Q: The target is a four helix bundle protein from Bacteroidota.

Target sequence: MVTIKNFEDLAIWRMSREIVNQFYRDFRKCRDFGFRDQATRAGISIMNNISEGFCRGSDAEFRQFLDISKGSAGEVKNMYYIAEDQEYISGSEALLRRNKLQQLINSLSKFIKYLKSNNR

Starting nanobody, numbered sequentially along the chain: QVQLVESGGGLVQAGGSLRLSCAASGFTEPPLLEAWYRQAPGKEREWVAAIQVISGRTKYADSVKGRFTISRDNAKNTVYLQMNSLKPEDTAVYYCYVLQLDEYWGQGTQVTVSA

Co-folded model of the target and the binder:
Amino acid sequence: MVTIKNFEDLAIWRMSREIVNQFYRDFRKCRDFGFRDQATRAGISIMNNISEGFCRGSDAEFRQFLDISKGSAGEVKNMYYIAEDQEYISGSEALLRRNKLQQLINSLSKFIKYLKSNNR
Amino acid sequence: QVQLVESGGGLVQAGGSLRLSCAASGFTEPPLLEAWYRQAPGKEREWVAAIQVISGRTKYADSVKGRFTISRDNAKNTVYLQMNSLKPEDTAVYYCYVLQLDEYWGQGTQVTVSA
């Protein structure tokens, strides 16, 4: 039988991994080091908080870490507006990246809503 | 295409039991959450029970705790709702719900509990 037990099995984690990999490719040659450093911390935070929240083992803690991940996803989405305006990436690529971030934000929001539920 | 097929509804006397099933097909990855909702005539759809697919953790609405049990068969991608000690106020259309990245709903199965 398939064992579905680890944070690597989470669709939100797999999507965050894709986002982080694309982020590193998008900004590898970017010379705006302040932007790149700030965006890198936010991008890694998306993925790290999903895995850490899962490993804590309770719904309350998982929800708290997913809230942080969602905030970091919003930050990265915002930085793709900055990257577009400064022409660090093309407008069409920036749009694709923001749409993927929005999909992740939406999925996190729905799951967080469930984890907040007090219907005990 | 993703499909959710509910079964197991019907008419039962108060104090009786029913087992609902929801067979899921078309998913390429495990969902995050599977749940049952219900909607009685003239009322809003309400959450009943849920299971987190990866962790196995479950939650129940207060109105059904101790009487209903949610479970899943990972091999069959099927989620179950065992309903015991049924009451007339449990009468509703029961809907299967799945969250992967997007939300998916079944078409519903009627449960009617007679006094």
């Amino acid at each position: 039988m398939v064992t579905i037990k680890n944070f690597e099995d989470l669709a939100i984690w797999r999507m965050s991994r894709e986002i982080v990999n694309q982020f590193y490719r998008d900004f590898r040659k970017c010379r705006d080091f302040g932007f790149r450093d700030q965006a890198t911390r936010a991008g890694i935070s998306i993925m790290n908080n999903i895995s850490e929240g899962f490993c804590r083992g309770s719904d309350a803690e998982f929800r708290q870490f997913l809230d942080i991940s969602k905030g970091s996803a919003g930050e990265v989405k915002n930085m793709y507006y900055i990257a577009e305006d400064q022409e660090y990436i093309s407008g069409s690529e920036a749009l694709l990246r923001r749409n993927k971030l929005q999909q992740l934000i939406n999925s996190l929001s729905k799951f967080i809503k469930y984890l907040k539920s007090n219907n005990r | 295409q993703v499909q959710l097929v509910e079964s197991g509804g019907g008419l039962v006397q108060a104090g009786g039991s029913l087992r609902l099933s929801c067979a899921a097909s078309g998913f390429t990855e495990p969902p995050l959450l599977e749940a049952w909702y219900r909607q009685a005539p003239g009322k809003e759809r309400e959450w009943v029970a849920a299971i987190q697919v990866i962790s196995g953790r479950t939650k129940y609405a207060d109105s059904v705790k101790g009487r209903f049990t949610i479970s899943r068969d990972n091999a069959k991608n099927t989620v179950y709702l065992q309903m015991n000690s049924l009451k007339p106020e449990d009468t509703a259309v029961y809907y299967c719900y799945v969250l992967q990245l997007d939300e998916y709903w079944g078409q519903g199965t009627q449960v009617t509990v007679s006094a």

A: All structures and effects on binding described here come from computation, not from measurement.

Q: What does Q100G in the binder's CDR3 do?

A: Predicted binding is improved, making this the current lead. Gln100 has no steady partner, whereas the Gly100 backbone hydrogen-bonds to target Ser107. Binder Leu101 gives up its own bond to that serine and settles against target Gln103. Glycine's flexibility may help the loop fit the helix.

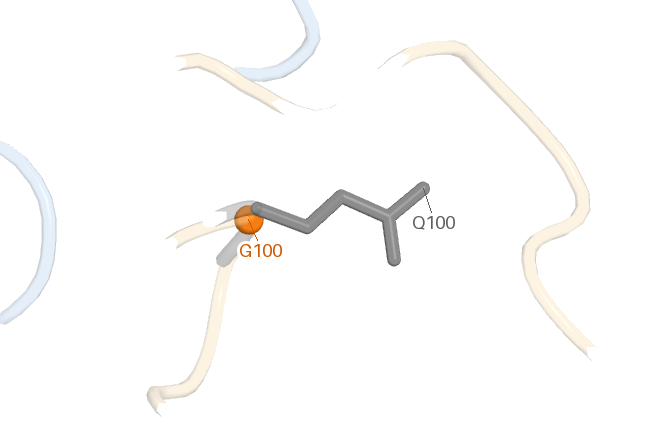
Q100G, with the old side chain gray and the new orange; target residues, blue in close-ups, are too distant to be drawn here. The close-ups each come from a single predicted structure, whose polar contacts are dashed; only those that persist from model to model count as bonds in the text.

Q: What about L32F+Y97Q?

A: The design is far less likely to bind, by the model, and has no reliable placement. In the lead, CDR1's Leu32 fits against hydrophobic target residues Leu10, Ile12 and Phe111, while CDR3's Tyr97 grazes target Lys110. Phenylalanine may crowd that patch, but either swap could be responsible.

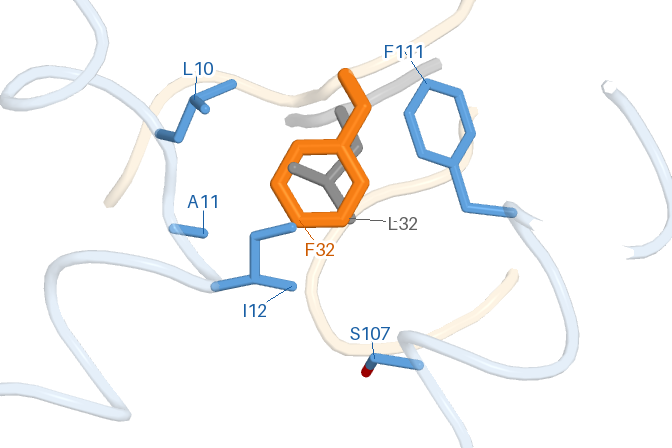
L32F beside target Leu10, Ile12 and Phe111.

Q: How does E29L+A50G+I54V fare?

A: The predicted effect is positive, and all three swaps join the current lead. In CDR1, Leu29 keeps the glutamate's contacts with target Ala11 and Arg14. In CDR2, Gly50 trades alanine's packing against target Tyr114 for a backbone hydrogen bond, and binder Trp47 now meets that tyrosine. Val54 retains target Asp9, Leu10 and Phe54 and adds Lys5. No swap can be credited alone.

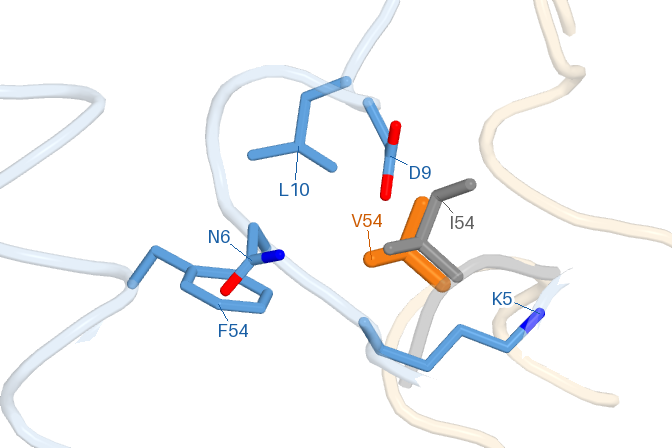
I54V with target Lys5, Asp9, Leu10 and Phe54.

Q: And L33F+D102R?

A: Predicted binding is sharply reduced. CDR1's Phe33 reaches target Phe111 as well as Tyr114, but CDR3's Arg102 loses the aspartate's hydrogen bond to target Gln103, and binder Leu101 also leaves that glutamine. A looser CDR3 may outweigh the added aromatic contact.

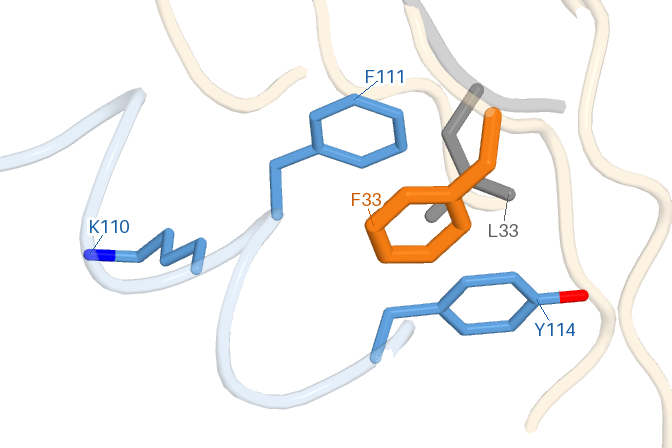
L33F near target Lys110, Phe111 and Tyr114.

Q: What happens with L33I+L99S?

A: The predicted effect is strongly negative. Ile33 also adds target Phe111, but where CDR3's Leu99 lies against target Lys110 and Phe111, serine only brushes the lysine. Losing that hydrophobic cover is a plausible cause.

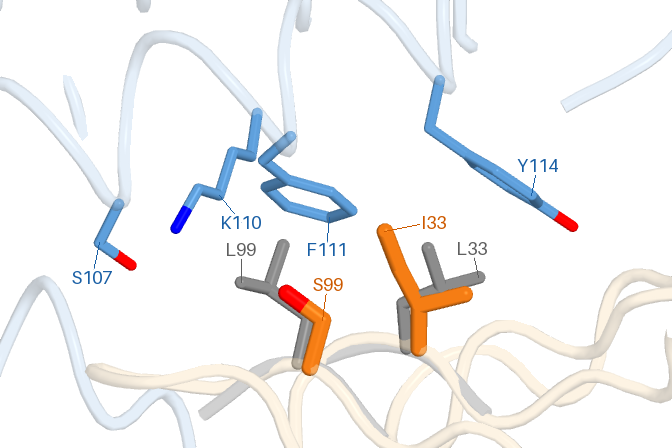
L33I+L99S with target Lys110, Phe111 and Tyr114.

Q: What comes of G50Q+R57E+L99I?

A: By the model, binding is much less likely. CDR2's Arg57 forms a salt bridge with target Asp59 and a hydrogen bond to the target's Gly57 backbone. Glutamate loses both and puts a negative charge beside Asp59, which probably repels it. The binder shifts, with Gln50 bonding to the backbone of target Tyr114 and Ile99 exchanging target Phe111 for Tyr114.

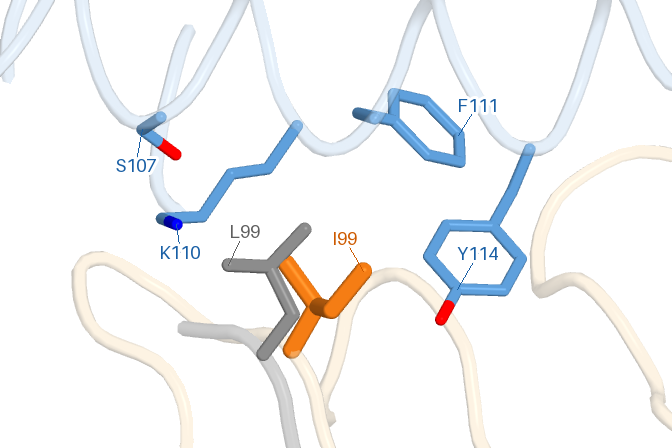
L99I beside target Lys110, Phe111 and Tyr114.

Q: How about V54F+Y97D+L101H?

A: Predicted binding is greatly reduced, with no dependable structure to explain why. The swaps enlarge Val54 beside target Leu10 and Phe54, put a charge at binder position 97, and bring a more polar ring to where Leu101 meets target Ala11 and Met15. Any of these could hurt.

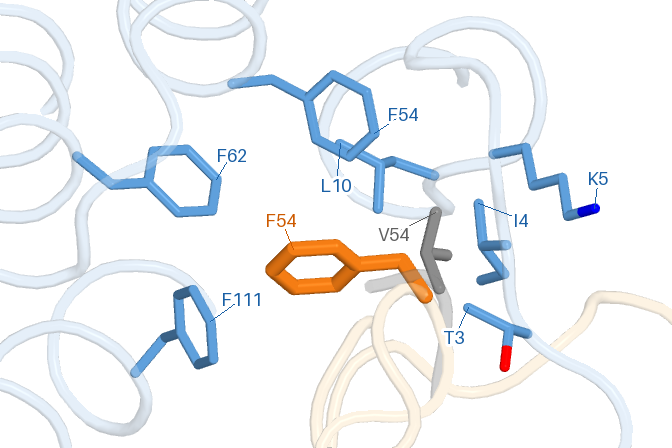
V54F among target Ile4, Leu10, Phe54 and Phe62.

Q: What does G50A+Q52S do?

A: Predicted binding is essentially unchanged, so the current lead stays. Ala50 replaces the backbone bond to target Tyr114 with packing. CDR2's Ser52 loses glutamine's hydrogen bond to target Asp59 and rests against Tyr114. As the binder shifts, its Val54 gains target Phe111 and its Leu101 gains target Ile12, perhaps offsetting the losses.

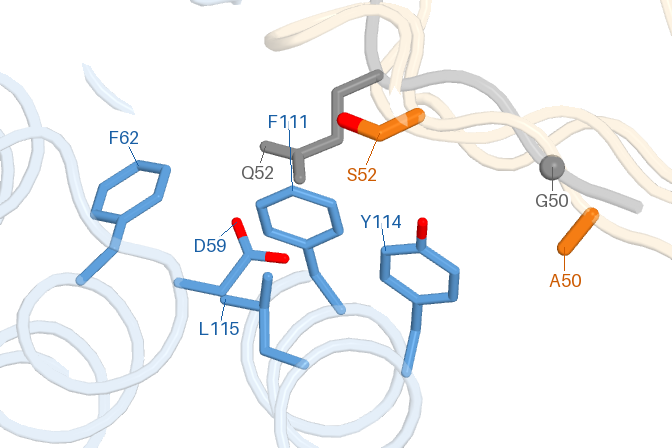
G50A+Q52S with target Asp59, Phe111 and Tyr114.

Q: And L32I+Q52M+D102E?

A: This design is much less likely to bind, by the model. Ile32 loses target Leu10, and Met52 keeps target Phe111 but drops the bond to Asp59. Glu102 preserves the bond to target Gln103. Binder Lys59 turns from the backbone of target Tyr114 to Asp59. Isoleucine's different branching may suit the hydrophobic patch poorly, though its effect is not isolated.

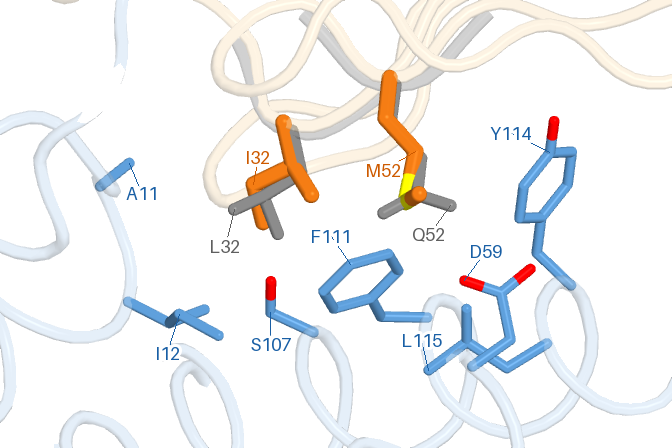
L32I+Q52M near target Ile12, Asp59 and Phe111.

Q: What is the result of G50L+V54I+L101F?

A: The predicted effect is heavily negative, and the binder's position becomes uncertain. Ile54 merely restores the starting residue, so suspicion falls more on the added bulk of Leu50, facing target Tyr114, and Phe101, facing target Ala11 and Met15.

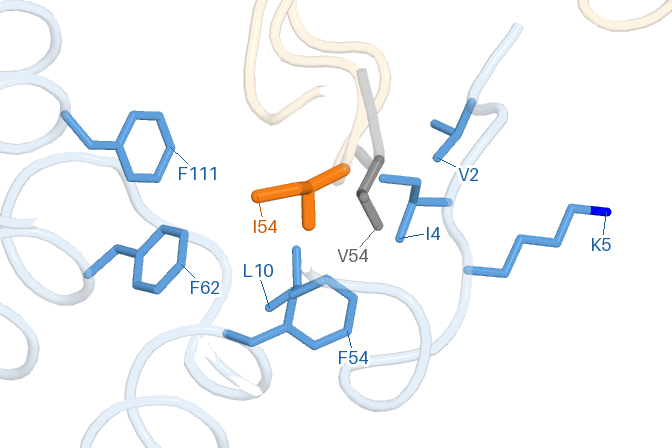
V54I among target Ile4, Leu10, Phe54 and Phe62.

Q: How does L33V+G50P+G100E turn out?

A: Predicted binding is steeply reduced. Val33 adds target Phe111, but both glycines' backbone bonds disappear as the binder shifts. Pro50, which has no amide hydrogen, simply leans on target Tyr114, and Glu100 cedes the bond with target Ser107 to binder Leu101. Lost backbone freedom may contribute.

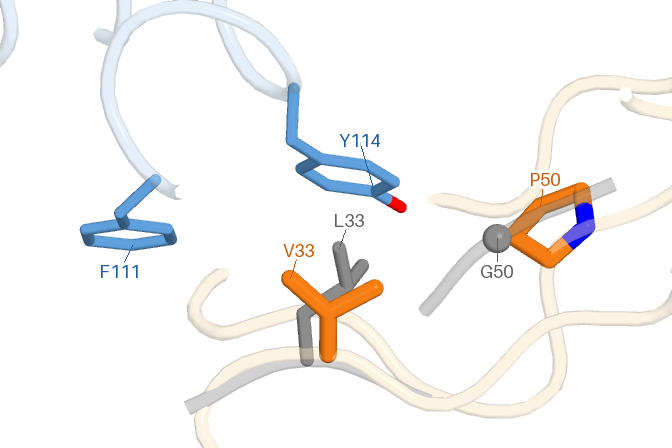
L33V+G50P beside target Phe111 and Tyr114.

Q: What about Q52M+K59R+L101S?

A: The model makes binding far less likely. Met52 exchanges the hydrogen bond to target Asp59 for broader packing, while CDR2's Arg59 keeps its hold on target Tyr114 and adds a salt bridge to Asp59. Ser101 still meets target Met15 and Gln103 but loses Ala11. The new contacts apparently cannot repay the losses, which include leucine's hydrophobic bulk.

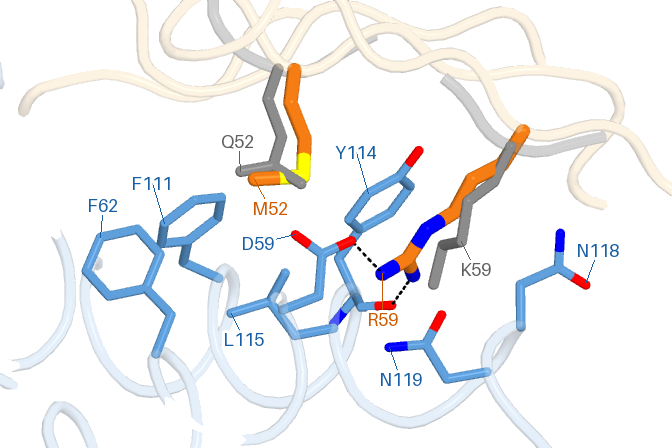
Q52M+K59R with target Asp59, Tyr114, Leu115 and Asn118.

Q: And L33T+D102N?

A: The predicted effect is strongly negative, and no trustworthy arrangement emerges. Threonine offers less hydrophobic surface than Leu33 presents to target Tyr114, and asparagine removes the charge from Asp102, the partner of target Gln103. Either might matter.

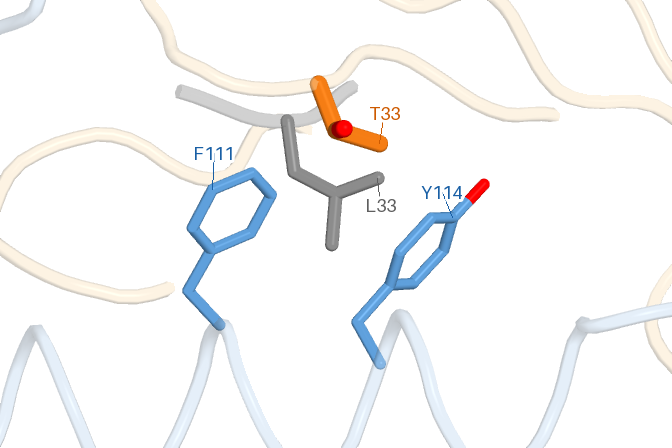
L33T near target Phe111 and Tyr114.

Q: What does G50S+G100A do?

A: Predicted binding is greatly reduced. Ser50 touches target Tyr114 without glycine's backbone bond, and binder Trp47 leaves that tyrosine. Ala100 keeps the bond to target Ser107. These modest changes do not explain so large a drop.

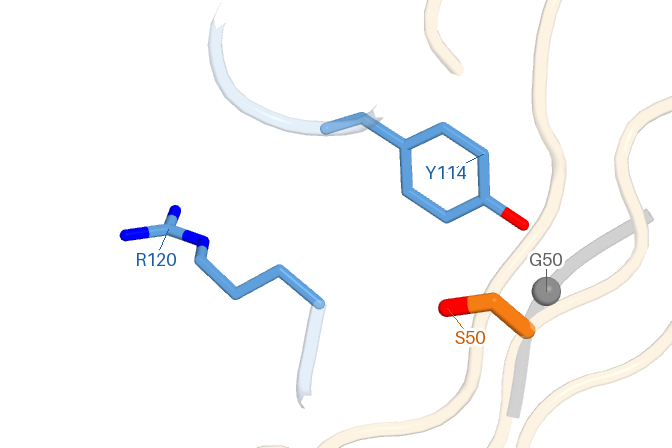
G50S with target Tyr114 and Arg120.

Q: How does P30V+L101F fare?

A: It is less likely to bind, by the model. Position 30 in CDR1 only skims the target with either residue. Phe101 keeps target Met15 and Gln103 but loses Ala11, suggesting that a flat ring fits there less well than leucine.

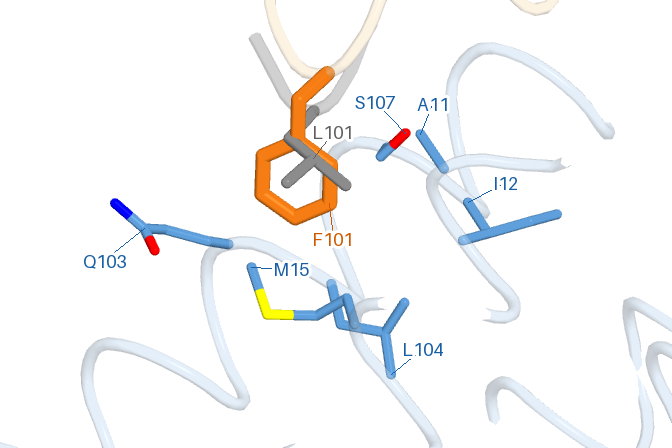
L101F beside target Ala11, Met15 and Gln103.

Q: What happens with G50W?

A: The predicted effect is negative. Trp50 lies against target Tyr114 and bonds to its backbone, and binder Tyr37 and Tyr97 also reach that residue. However, binder Trp47 loses its contact there and binder Lys59 its hydrogen bond. The large ring seems to displace useful partners.

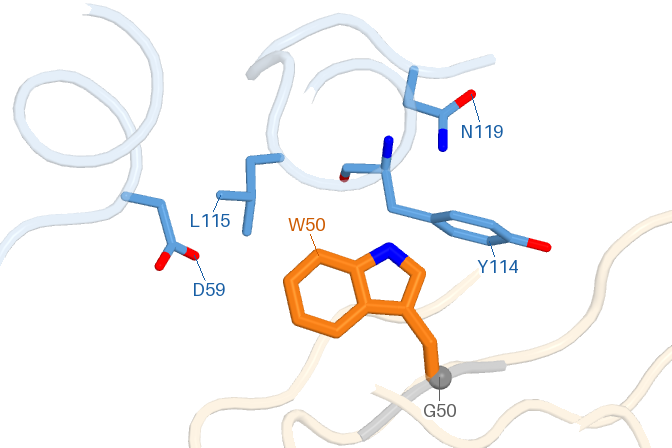
G50W near target Asp59, Tyr114, Leu115 and Asn119.

Q: How about R57H+Y97R+L101V?

A: Predicted binding is severely reduced, and the complex cannot be modelled with confidence. His57 is unlikely to maintain the salt bridge to target Asp59, Arg97 could repel target Lys110, and Val101 has less reach toward target Met15. All three explanations are tentative.

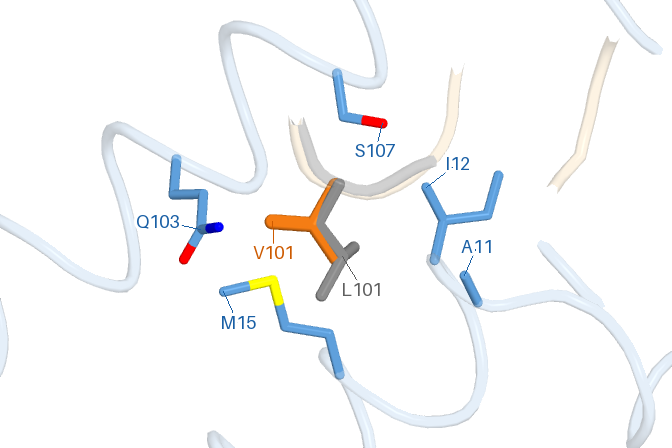
L101V, laid onto the earlier design's pose, with target Ala11, Met15 and Gln103.

Q: What comes of G50A+Q52N+D102S?

A: The predicted effect is about neutral, and the current lead is kept. Ala50 loses the backbone bond to target Tyr114, Asn52 preserves the bond to target Asp59, and Ser102 drops the one to target Gln103. The binder shifts so that its Val54 gains target Ile4 and Phe111, which may compensate.

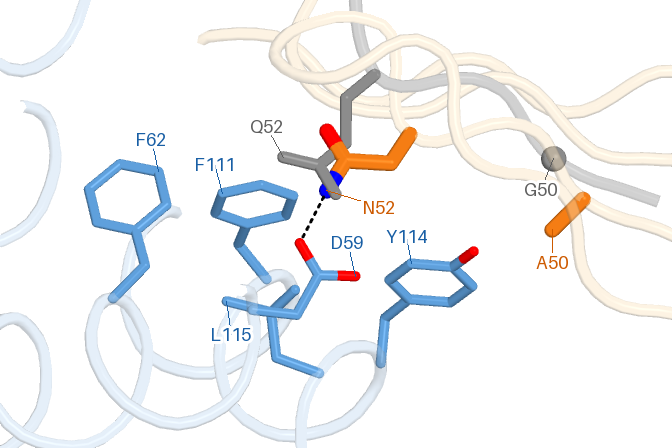
G50A+Q52N with target Asp59, Phe111 and Tyr114.

Q: And E34N+Q52S?

A: Predicted binding is improved, and this becomes the current lead. Neither Glu34 nor Asn34 in CDR1 steadily contacts the target, and Ser52 gives up the bond to target Asp59. The binder shifts, bringing its Val53, Val54 and Leu101 against target Ile4, Phe111 and Ile12, respectively, while its Trp47 leaves target Tyr114. The gain may come from this hydrophobic repacking, though neither swap is isolated.

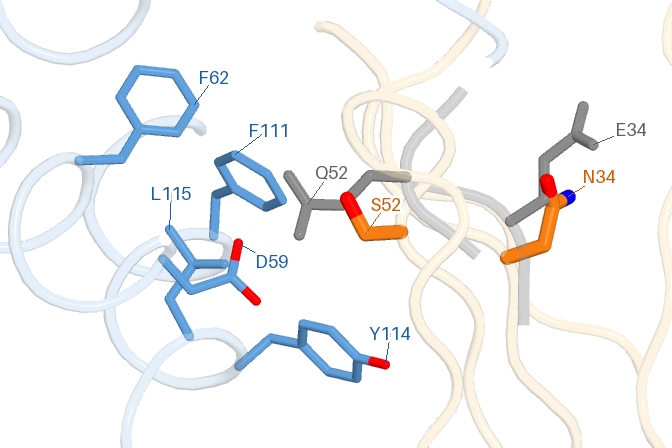
E34N+Q52S with target Asp59, Phe62, Phe111 and Tyr114.

Q: Which design is best overall?

A: The one carrying E29L+E34N+A50G+Q52S+I54V+Q100G. By the model, it is far more likely to bind than the starting nanobody, and its interface is predicted with confidence.

Its sequence: QVQLVESGGGLVQAGGSLRLSCAASGFTLPPLLNAWYRQAPGKEREWVAGISVVSGRTKYADSVKGRFTISRDNAKNTVYLQMNSLKPEDTAVYYCYVLGLDEYWGQGTQVTVSA

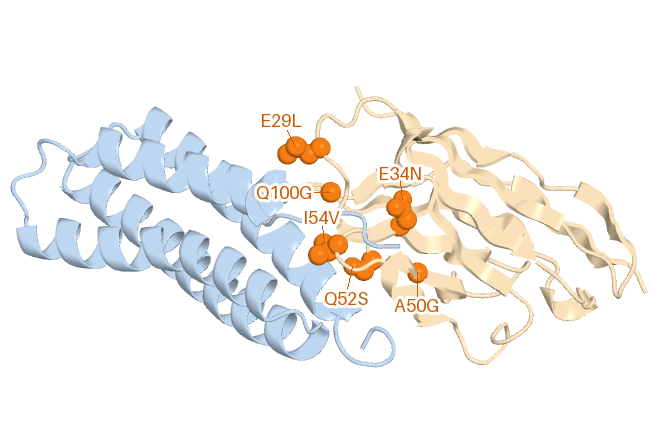
The whole final complex, with the target pale blue, the binder pale orange and side chains that differ from the start as orange spheres.

Q: What does this target want from a binder?

A: The predictions favor aliphatic side chains fitted to its hydrophobic surface. Binder Leu32, Leu33 and Leu99 surround target Phe111, binder Val54 meets target Leu10, Phe54, Phe62 and Phe111, and binder Leu101 covers target Ala11, Ile12 and Met15. Glycines at binder positions 50 and 100 supply backbone bonds to target Tyr114 and Ser107. Complementary charges pair binder Arg57 with target Asp59 and binder Glu103 with target Lys110, while binder Lys59 holds the backbone of target Tyr114. A small polar residue can serve at binder position 52, where the hydrogen bond appears dispensable.

The predictions disfavor tryptophan at binder position 50. Less certainly, since these swaps come in combinations, they argue against an acid at 57, polar residues at 99 or 101, replacing Tyr97, and aromatic rings in place of the leucines at 32, 33 and 101.